A binding site built from helices poses a problem of fit: small apolar side chains offer little surface to grip, and the charged and polar groups among them are costly to bury without a partner. The target here, an Hpt domain-containing protein from Succinimonas, presented such a site, with alanine, proline and larger hydrophobic residues alongside glutamate, glutamine and lysine.

The target sequence, possibly one domain of the protein, was: MNNIDNINKKYIDETVGITGAEPFTAALGLFRTQVSEYIASCRTYFRKGEYEEAGRELHKIKGAASSIGLSRLAVKAKEMELSLLEKRENYPFDPEIAAFNELVVQDEATLGQYLKSFPE

The starting binder, a nanobody, was: QVKLQESGGGLVQPGESLTLSCAVSVRIDDVVVAGWYRQAPGKQREMVASIFIRGGPKYLDSVKGRFTVSRDNTKNTVKLQMNSLKPEDTAIYYCNAMVLRDGRSGHYWGQGTQVTVSS

The predicted pose of the binder on its target:
Amino acid sequence: MNNIDNINKKYIDETVGITGAEPFTAALGLFRTQVSEYIASCRTYFRKGEYEEAGRELHKIKGAASSIGLSRLAVKAKEMELSLLEKRENYPFDPEIAAFNELVVQDEATLGQYLKSFPE
Amino acid sequence: QVKLQESGGGLVQPGESLTLSCAVSVRIDDVVVAGWYRQAPGKQREMVASIFIRGGPKYLDSVKGRFTVSRDNTKNTVKLQMNSLKPEDTAIYYCNAMVLRDGRSGHYWGQGTQVTVSS
Repeated sequence: MNNIDNINKKYIDETVGITGAEPFTAALGLFRTQVSEYIASCRTYFRKGEYEEAGRELHKIKGAASSIGLSRLAVKAKEMELSLLEKRENYPFDPEIAAFNELVVQDEATLGQYLKSFPE
Repeated sequence: QVKLQESGGGLVQPGESLTLSCAVSVRIDDVVVAGWYRQAPGKQREMVASIFIRGGPKYLDSVKGRFTVSRDNTKNTVKLQMNSLKPEDTAIYYCNAMVLRDGRSGHYWGQGTQVTVSS
């Protein structure tokens, strides 16, 4: 099985060719914390019935994921944003977030391992 | 949208100094890493100096001891002090920053500033 399809290999390769891998490693080290903050905000807005604001938090996750080449996470975050805005109070928040967090663990590991494959 | 604005390039003689400045339109605390890259005609763009939010500066071997990168959190700028300039330092110098912040996350480049060192 090849998890590399879950990240934007072309973008990472091109950028690492110029900057080295260290900028991506540094950003990845901050990613999980930042995503957790956006999820917490998203949950608060959702519970208050503020669905536009909740959707904006998911949009921030999409942007953060895209910026470091976590393309599967970016696509999933966008799908969740659109689904939340469509379904509103009927959006299955807890199952969707739990599934998303499982993908975060997997794709962070994939990117982290991939970045180690570049020369120092 | 994050904007990076370089300034300070120009034409100088060998041995002279220049200071490049890069104004960043977000708080520097939101910048995970910023740096200076250069591209001479016919060559690939290469890292000259970078500075990380959680680390010291890194330098291209050929500029160590001559160039110093720094950041000013109050002015939201990244600077490159270039001393003892050589003709081989002639290039377009680009500012680069990786930002991880809300709707502004991304990897941004400036438009570049020309540095020419001639005898």

All structures and outcomes were computed rather than measured, with binding inferred from the interfaces of predicted complexes. Residues are numbered sequentially along each chain, not by an antibody scheme.

In the starting model, CDR3 of the binder reached from target Thr15 to Tyr38 and Lys60. CDR1 lay against target Pro23, Ala26 and Leu30, CDR2 met Glu22, and the framework covered Ile18 and Thr19. Each mutant was made from, and compared with, the best design up to that point, termed the parent.

## M98L

Binder Met98, in CDR3, rested against target Pro23 and Ile68. The prediction was that M98L would compromise binding, and the parent was kept. The mutant could not be placed reliably on the target, so no contacts were available to explain the loss.

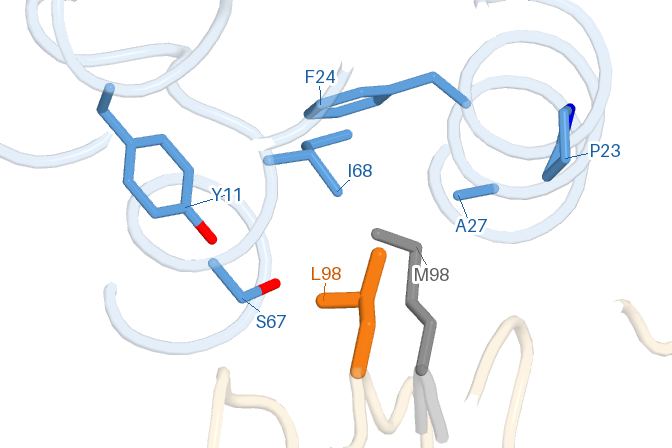
M98L near target Pro23 and Ile68, with the old side chain in gray, the new one in orange and target residues in blue. The close-ups each come from a single predicted structure, whose polar contacts are dashed; a bond that most other predictions lack is treated as absent in the text.

## L100T/R101K

In CDR3, Leu100 contacted target Ala27, Leu30, Gln34 and Ala64 and made a backbone hydrogen bond to Gln34, while Arg101 grazed target Gln34 and Tyr38. Following L100T/R101K, predicted binding was reduced, and neither change was retained. No dependable pose emerged. The smaller, more polar threonine may have covered the apolar patch poorly, although its effect was not separated from that of the lysine.

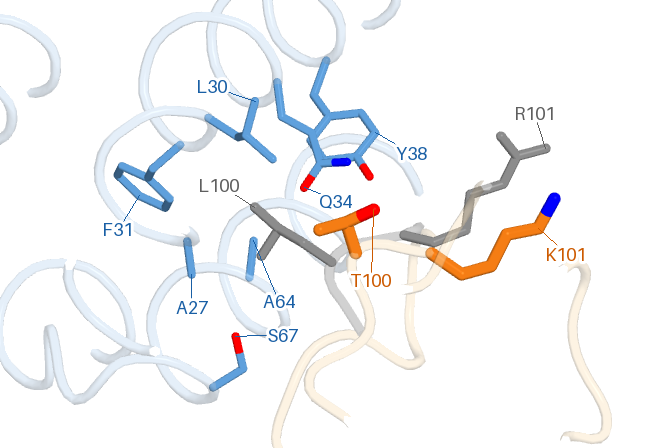
L100T/R101K laid onto the parent's pose, near target Ala27, Leu30, Gln34 and Tyr38.

## K58R/M98F/R101I

Lys58 in CDR2 formed a salt bridge with target Glu22; in CDR3, Met98 met target Pro23 and Ile68, and Arg101 lay at the margin of the interface. What K58R/M98F/R101I produced was far weaker predicted binding, so the parent stood. With the binding orientation uncertain, this mutant could not show which change was responsible.

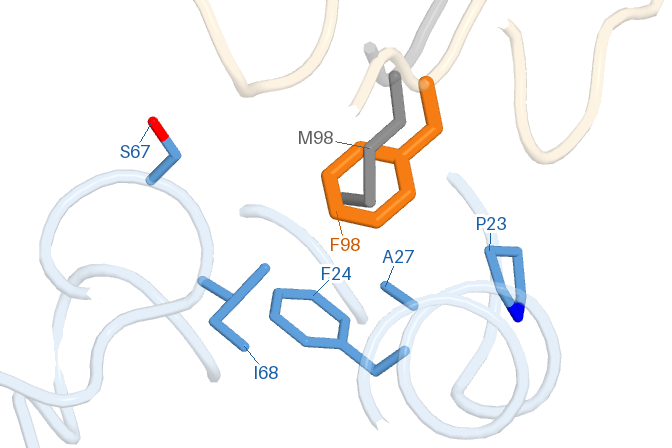
The M98F change, with target Pro23, Phe24, Ala27 and Ile68.

## D102I

Asp102 in CDR3 hydrogen-bonded to target Tyr38 through both backbone and side chain, and lay against target Lys60. Carrying D102I, the binder was expected to bind less readily, and the change was dropped. Its geometry was unresolved, but an isoleucine side chain can neither accept a hydrogen bond nor complement a positive charge, which plausibly accounted for the loss.

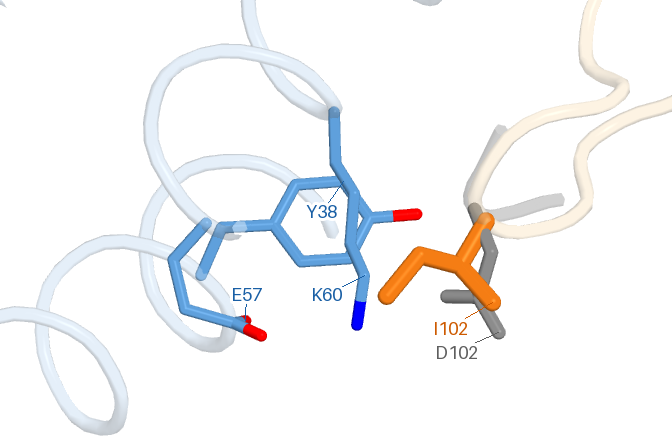
D102I superposed on the parent's pose, beside target Tyr38, Glu57 and Lys60.

## V32S/F52M/D102P

Val32 in CDR1 touched target Ala26 and Leu30, Phe52 in CDR2 covered target Glu22 and Ala26, and binder Asp102 engaged target Tyr38 and Lys60. When V32S/F52M/D102P was applied, computed binding fell steeply, leaving the parent in place. There was no trustworthy pose. Lost apolar contact, removal of the carboxylate and proline's constraint on the loop could each have contributed.

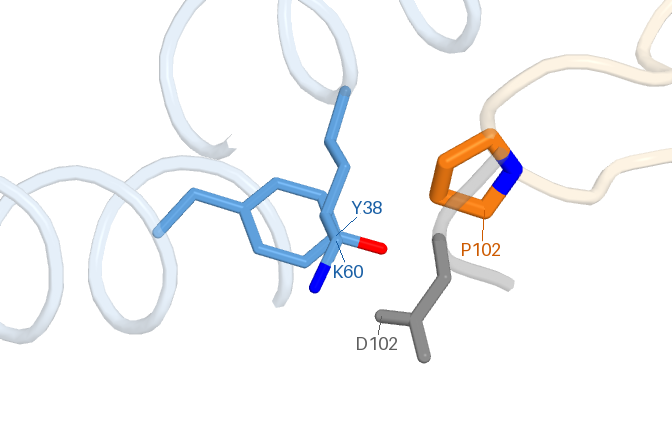
The D102P change, with target Tyr38 and Lys60.

## F52K/G106F

Binder Phe52 lay over target Glu22 and Ala26, and Gly106 in CDR3 only brushed target Ser67. With F52K/G106F, the mutant ranked far below the parent in predicted binding and was discarded. It had no well-defined placement. Any attraction between the new lysine and target Glu22 was apparently insufficient, and a phenyl ring in place of glycine may have crowded the loop.

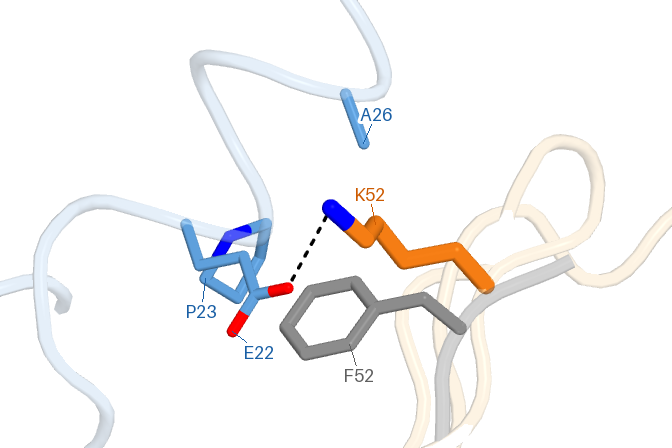
The F52K change, with target Glu22, Pro23 and Ala26.

## M98F

Here the replacement of binder Met98, the neighbour of target Pro23 and Ile68, by phenylalanine was made alone. The model indicated that M98F would leave binding about the same, and the parent was retained. The ring kept both contacts and added target Ala27 and Ser67, while framework Arg45 lost target Ile18. The large loss with K58R/M98F/R101I therefore probably involved the other changes, alone or in combination with this one.

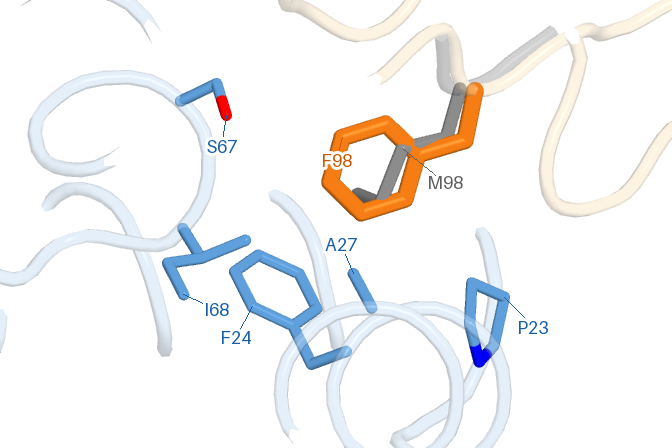
M98F among target Pro23, Ala27, Ser67 and Ile68.

## V33S/M98L/L100F

Val33 in CDR1 shared target Pro23 with binder Met98, and binder Leu100 occupied the patch around target Ala27 and Ala64. Following V33S/M98L/L100F, predicted binding was enhanced, and this mutant became the parent.

Binder Ser33 and Leu98 both touched target Pro23. Phe100 of the binder kept the backbone bond to target Gln34, gave up Leu30, and reached Phe31 and Ile68; framework Arg45 lost target Ile18. The larger ring may have filled the space between helices better, taking over target Ile68 from position 98. No change could be credited individually, but M98L, unfavourable alone, was tolerated in this company.

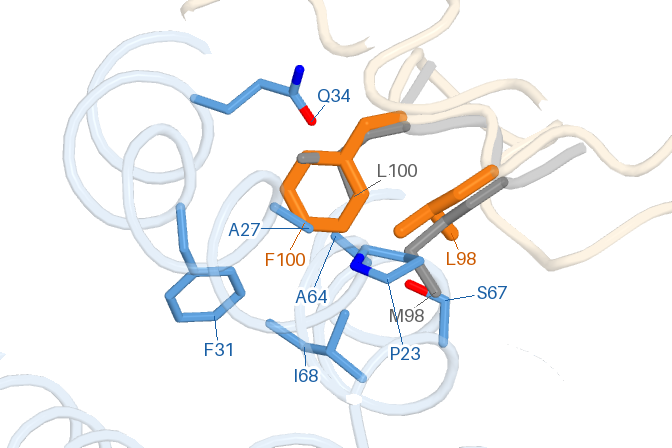
L100F and M98L, with target Pro23, Ala27, Phe31, Ala64 and Ile68.

## V32S/R101H

In the new parent, binder Val32 contacted target Ala26, Ala27 and Leu30, and binder Arg101 skimmed target Gln34, Glu37 and Tyr38. V32S/R101H produced weaker modelled binding and was set aside. The serine scarcely reached the valine's partners, and the histidine only grazed target Tyr38. Binder Phe100 lost its backbone bond to target Gln34, although framework Arg45 regained target Ile18. Poorer hydrophobic cover at position 32 was one plausible cause.

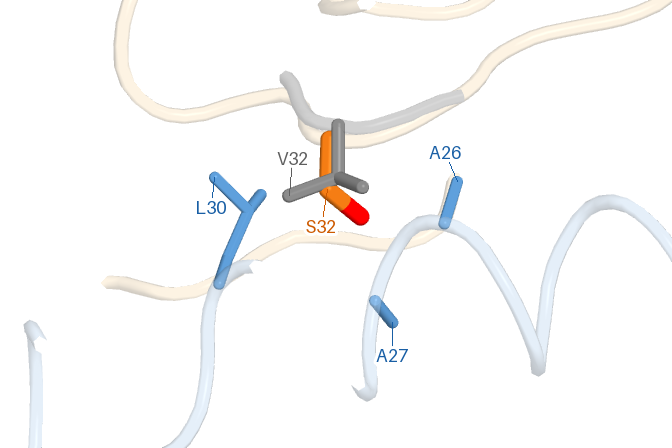
The V32S change, with target Ala26, Ala27 and Leu30.

## G103L

Gly103 in CDR3 made only glancing contact with target Lys60. Bearing G103L, the binder was predicted to bind more readily, and the change was carried forward. The leucine settled against target His59 and Lys60. Both are polar residues, but an imidazole face and a lysine's methylene chain offer packing surface, which probably let the leucine extend the interface.

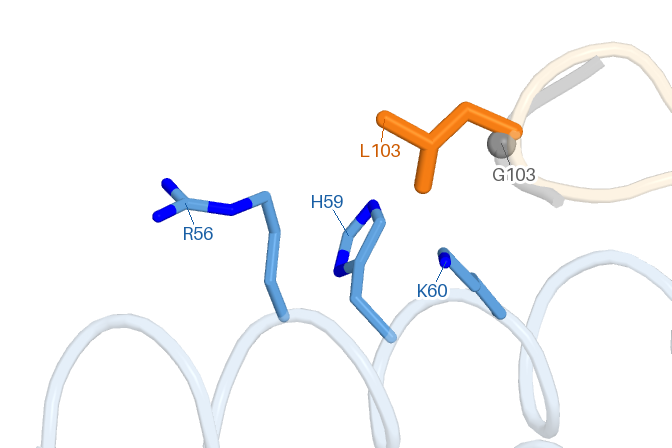
G103L beside target Arg56, His59 and Lys60.

## S33H

Ser33 in CDR1 sat against target Pro23. When S33H was applied, predicted binding went down sharply, so serine was kept. The histidine still touched that proline, but binder Lys58 no longer packed against target Glu22. The bulky ring may have disturbed the seating of neighbouring CDR2, although these modest differences did not fully explain so large a loss.

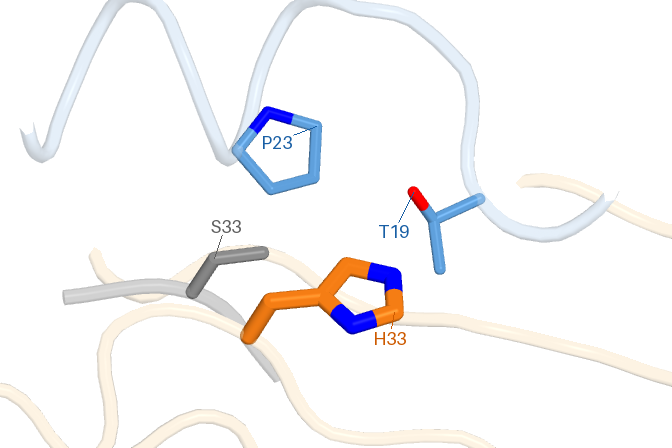
S33H beside target Thr19 and Pro23.

## F52T/R104D

Binder Phe52 now contacted target Glu22 and Pro23, whereas Arg104 in CDR3 had no persistent partner. With F52T/R104D, the mutant ranked above the parent in predicted binding and replaced it. The threonine touched only target Glu22, and the aspartate made no lasting contact. The contacts did not explain the gain; a small polar residue beside the glutamate, or the altered loop charge, might have helped.

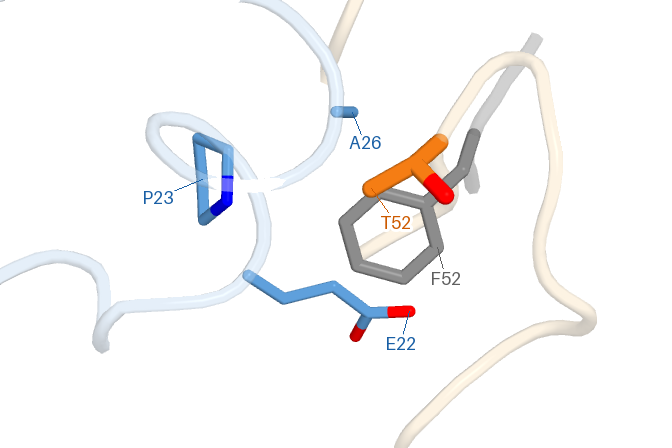
The F52T change, with target Glu22, Pro23 and Ala26.

## R54G/R101H

Arg54 in CDR2 brushed target Leu30, and binder Arg101 by this stage formed a salt bridge with target Glu37. The prediction was that R54G/R101H would improve binding, and both changes were adopted. The glycine had no stable contact, the histidine lightly touched target Tyr38, and binder Phe100 ceased packing against target Gln34. These losses offered no explanation, but the salt bridge appeared dispensable, and V32S became the likelier source of the earlier V32S/R101H penalty.

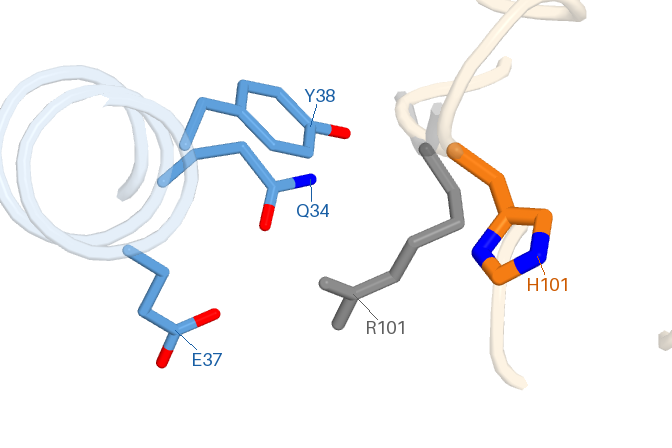
The R101H change, with target Gln34, Glu37 and Tyr38.

## S105Q

Ser105 in CDR3 lay against target Ala64. Following S105Q, computed binding was greatly reduced, and the parent was kept. Yet the glutamine contacted target Gly63 and Ala64 and hydrogen-bonded to the latter's backbone, while binder Phe100 regained packing with target Gln34. Contacts alone did not account for the result; fitting a long polar side chain so close to the helix may have cost more than it returned.

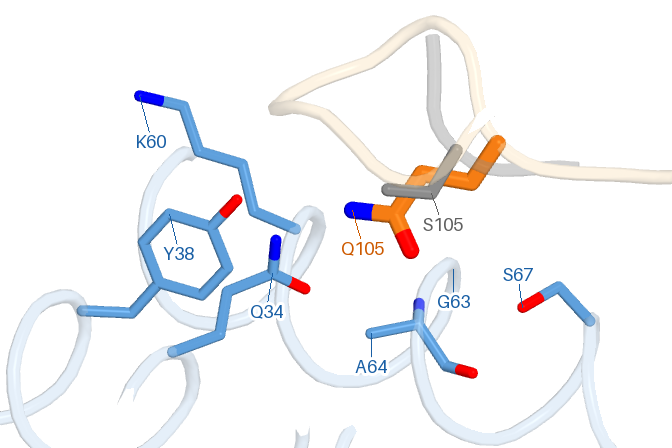
S105Q near target Lys60, Gly63, Ala64 and Ser67.

## T52V/L98V/F100Y

Binder Thr52 and Leu98 touched target Glu22 and Pro23 respectively, and binder Phe100 sat among target Ala27, Leu30, Phe31, Ala64 and Ile68. What T52V/L98V/F100Y produced was much weaker predicted binding, and it was not retained.

Binder Val52 added target Ala26, but Val98 hardly reached target Pro23. The tyrosine bonded to the backbone of target Ala27 while losing Ile68 and the backbone bond to Gln34. Elsewhere, despite some added packing, binder Tyr37 lost target Ile18 and binder Asp102 lost its side-chain bond to target Tyr38. A hydroxyl in an apolar pocket may have shifted CDR3, although none of the changes was isolated.

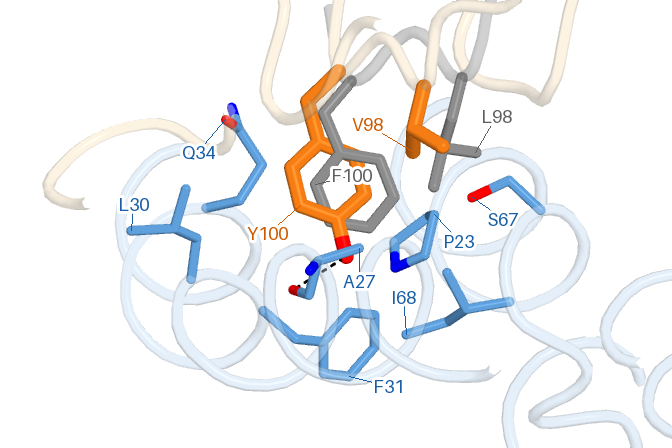
F100Y and L98V, with target Pro23, Ala27, Phe31, Gln34 and Ile68.

## S33V/L103G

These changes restored the starting residues at binder Ser33, beside target Pro23, and binder Leu103, against target His59 and Lys60. Carrying S33V/L103G, the binder was expected to bind far less readily, and the parent remained. The valine reached target Pro23, Ala26 and Ala27, while the glycine merely grazed His59. Among other rearrangements, binder Val32 lost target Ala26 and binder Thr52 lost target Glu22. Removing the leucine probably contributed, given its earlier benefit alone; the valine's share was uncertain.

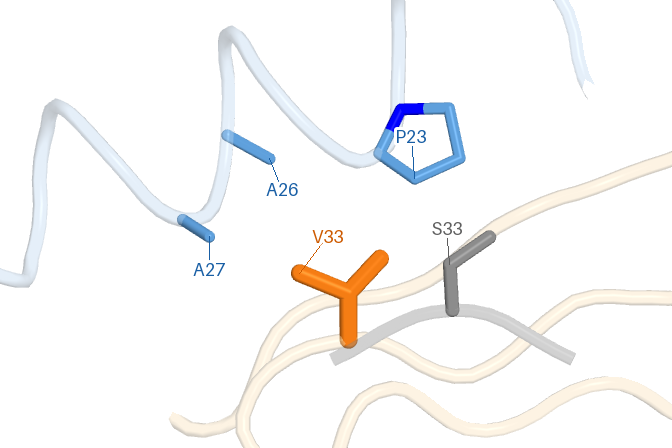
The S33V change, with target Pro23, Ala26 and Ala27.

## The resulting interface

The best design overall carried V33S/F52T/R54G/M98L/L100F/R101H/G103L/R104D. It ranked far above the start in predicted binding, and its interface was modelled with confidence.

Its sequence was: QVKLQESGGGLVQPGESLTLSCAVSVRIDDVVSAGWYRQAPGKQREMVASITIGGGPKYLDSVKGRFTVSRDNTKNTVKLQMNSLKPEDTAIYYCNALVFHDLDSGHYWGQGTQVTVSS

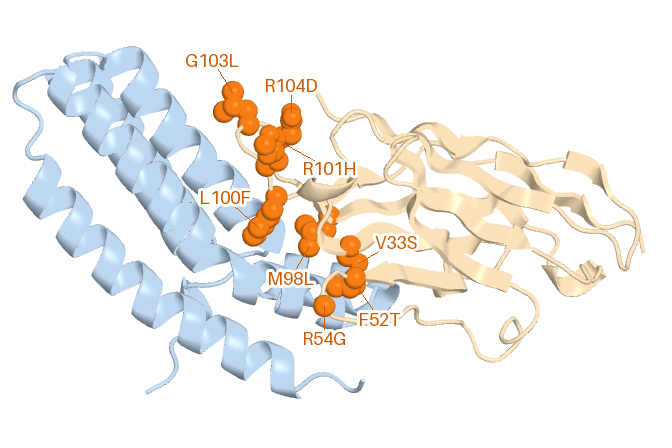
The final complex, with the target in pale blue, the binder in pale orange and side chains differing from the start as orange spheres.

The predictions favoured a binder centred on CDR3, with an apolar ring at position 100 against target Ala27, Leu30, Phe31, Ala64 and Ile68. Beside it they favoured aspartate at 102, hydrogen-bonded to target Tyr38 and finally salt-bridged to Lys60, leucine at 103 over target His59 and Lys60, and a small residue at 105 against target Ala64. Support came from hydrophobic Val32, compact Ser33 and Thr52, and Leu98 of the binder, though the preference at 98 depended on context. Binder Ile53 covered target Leu30, binder Lys58 paired with target Glu22, and binder Tyr37, His107 and Trp109 together covered target Thr15, Ile18 and Thr19.

Single changes argued against isoleucine at binder position 102, histidine at 33 and glutamine at 105. Combined changes argued, less directly, against serine at 32 and threonine or tyrosine at 100. Added contacts or hydrogen bonds did not reliably improve predicted binding, which appeared to depend more on matching each side chain's size and polarity to the surface it faced.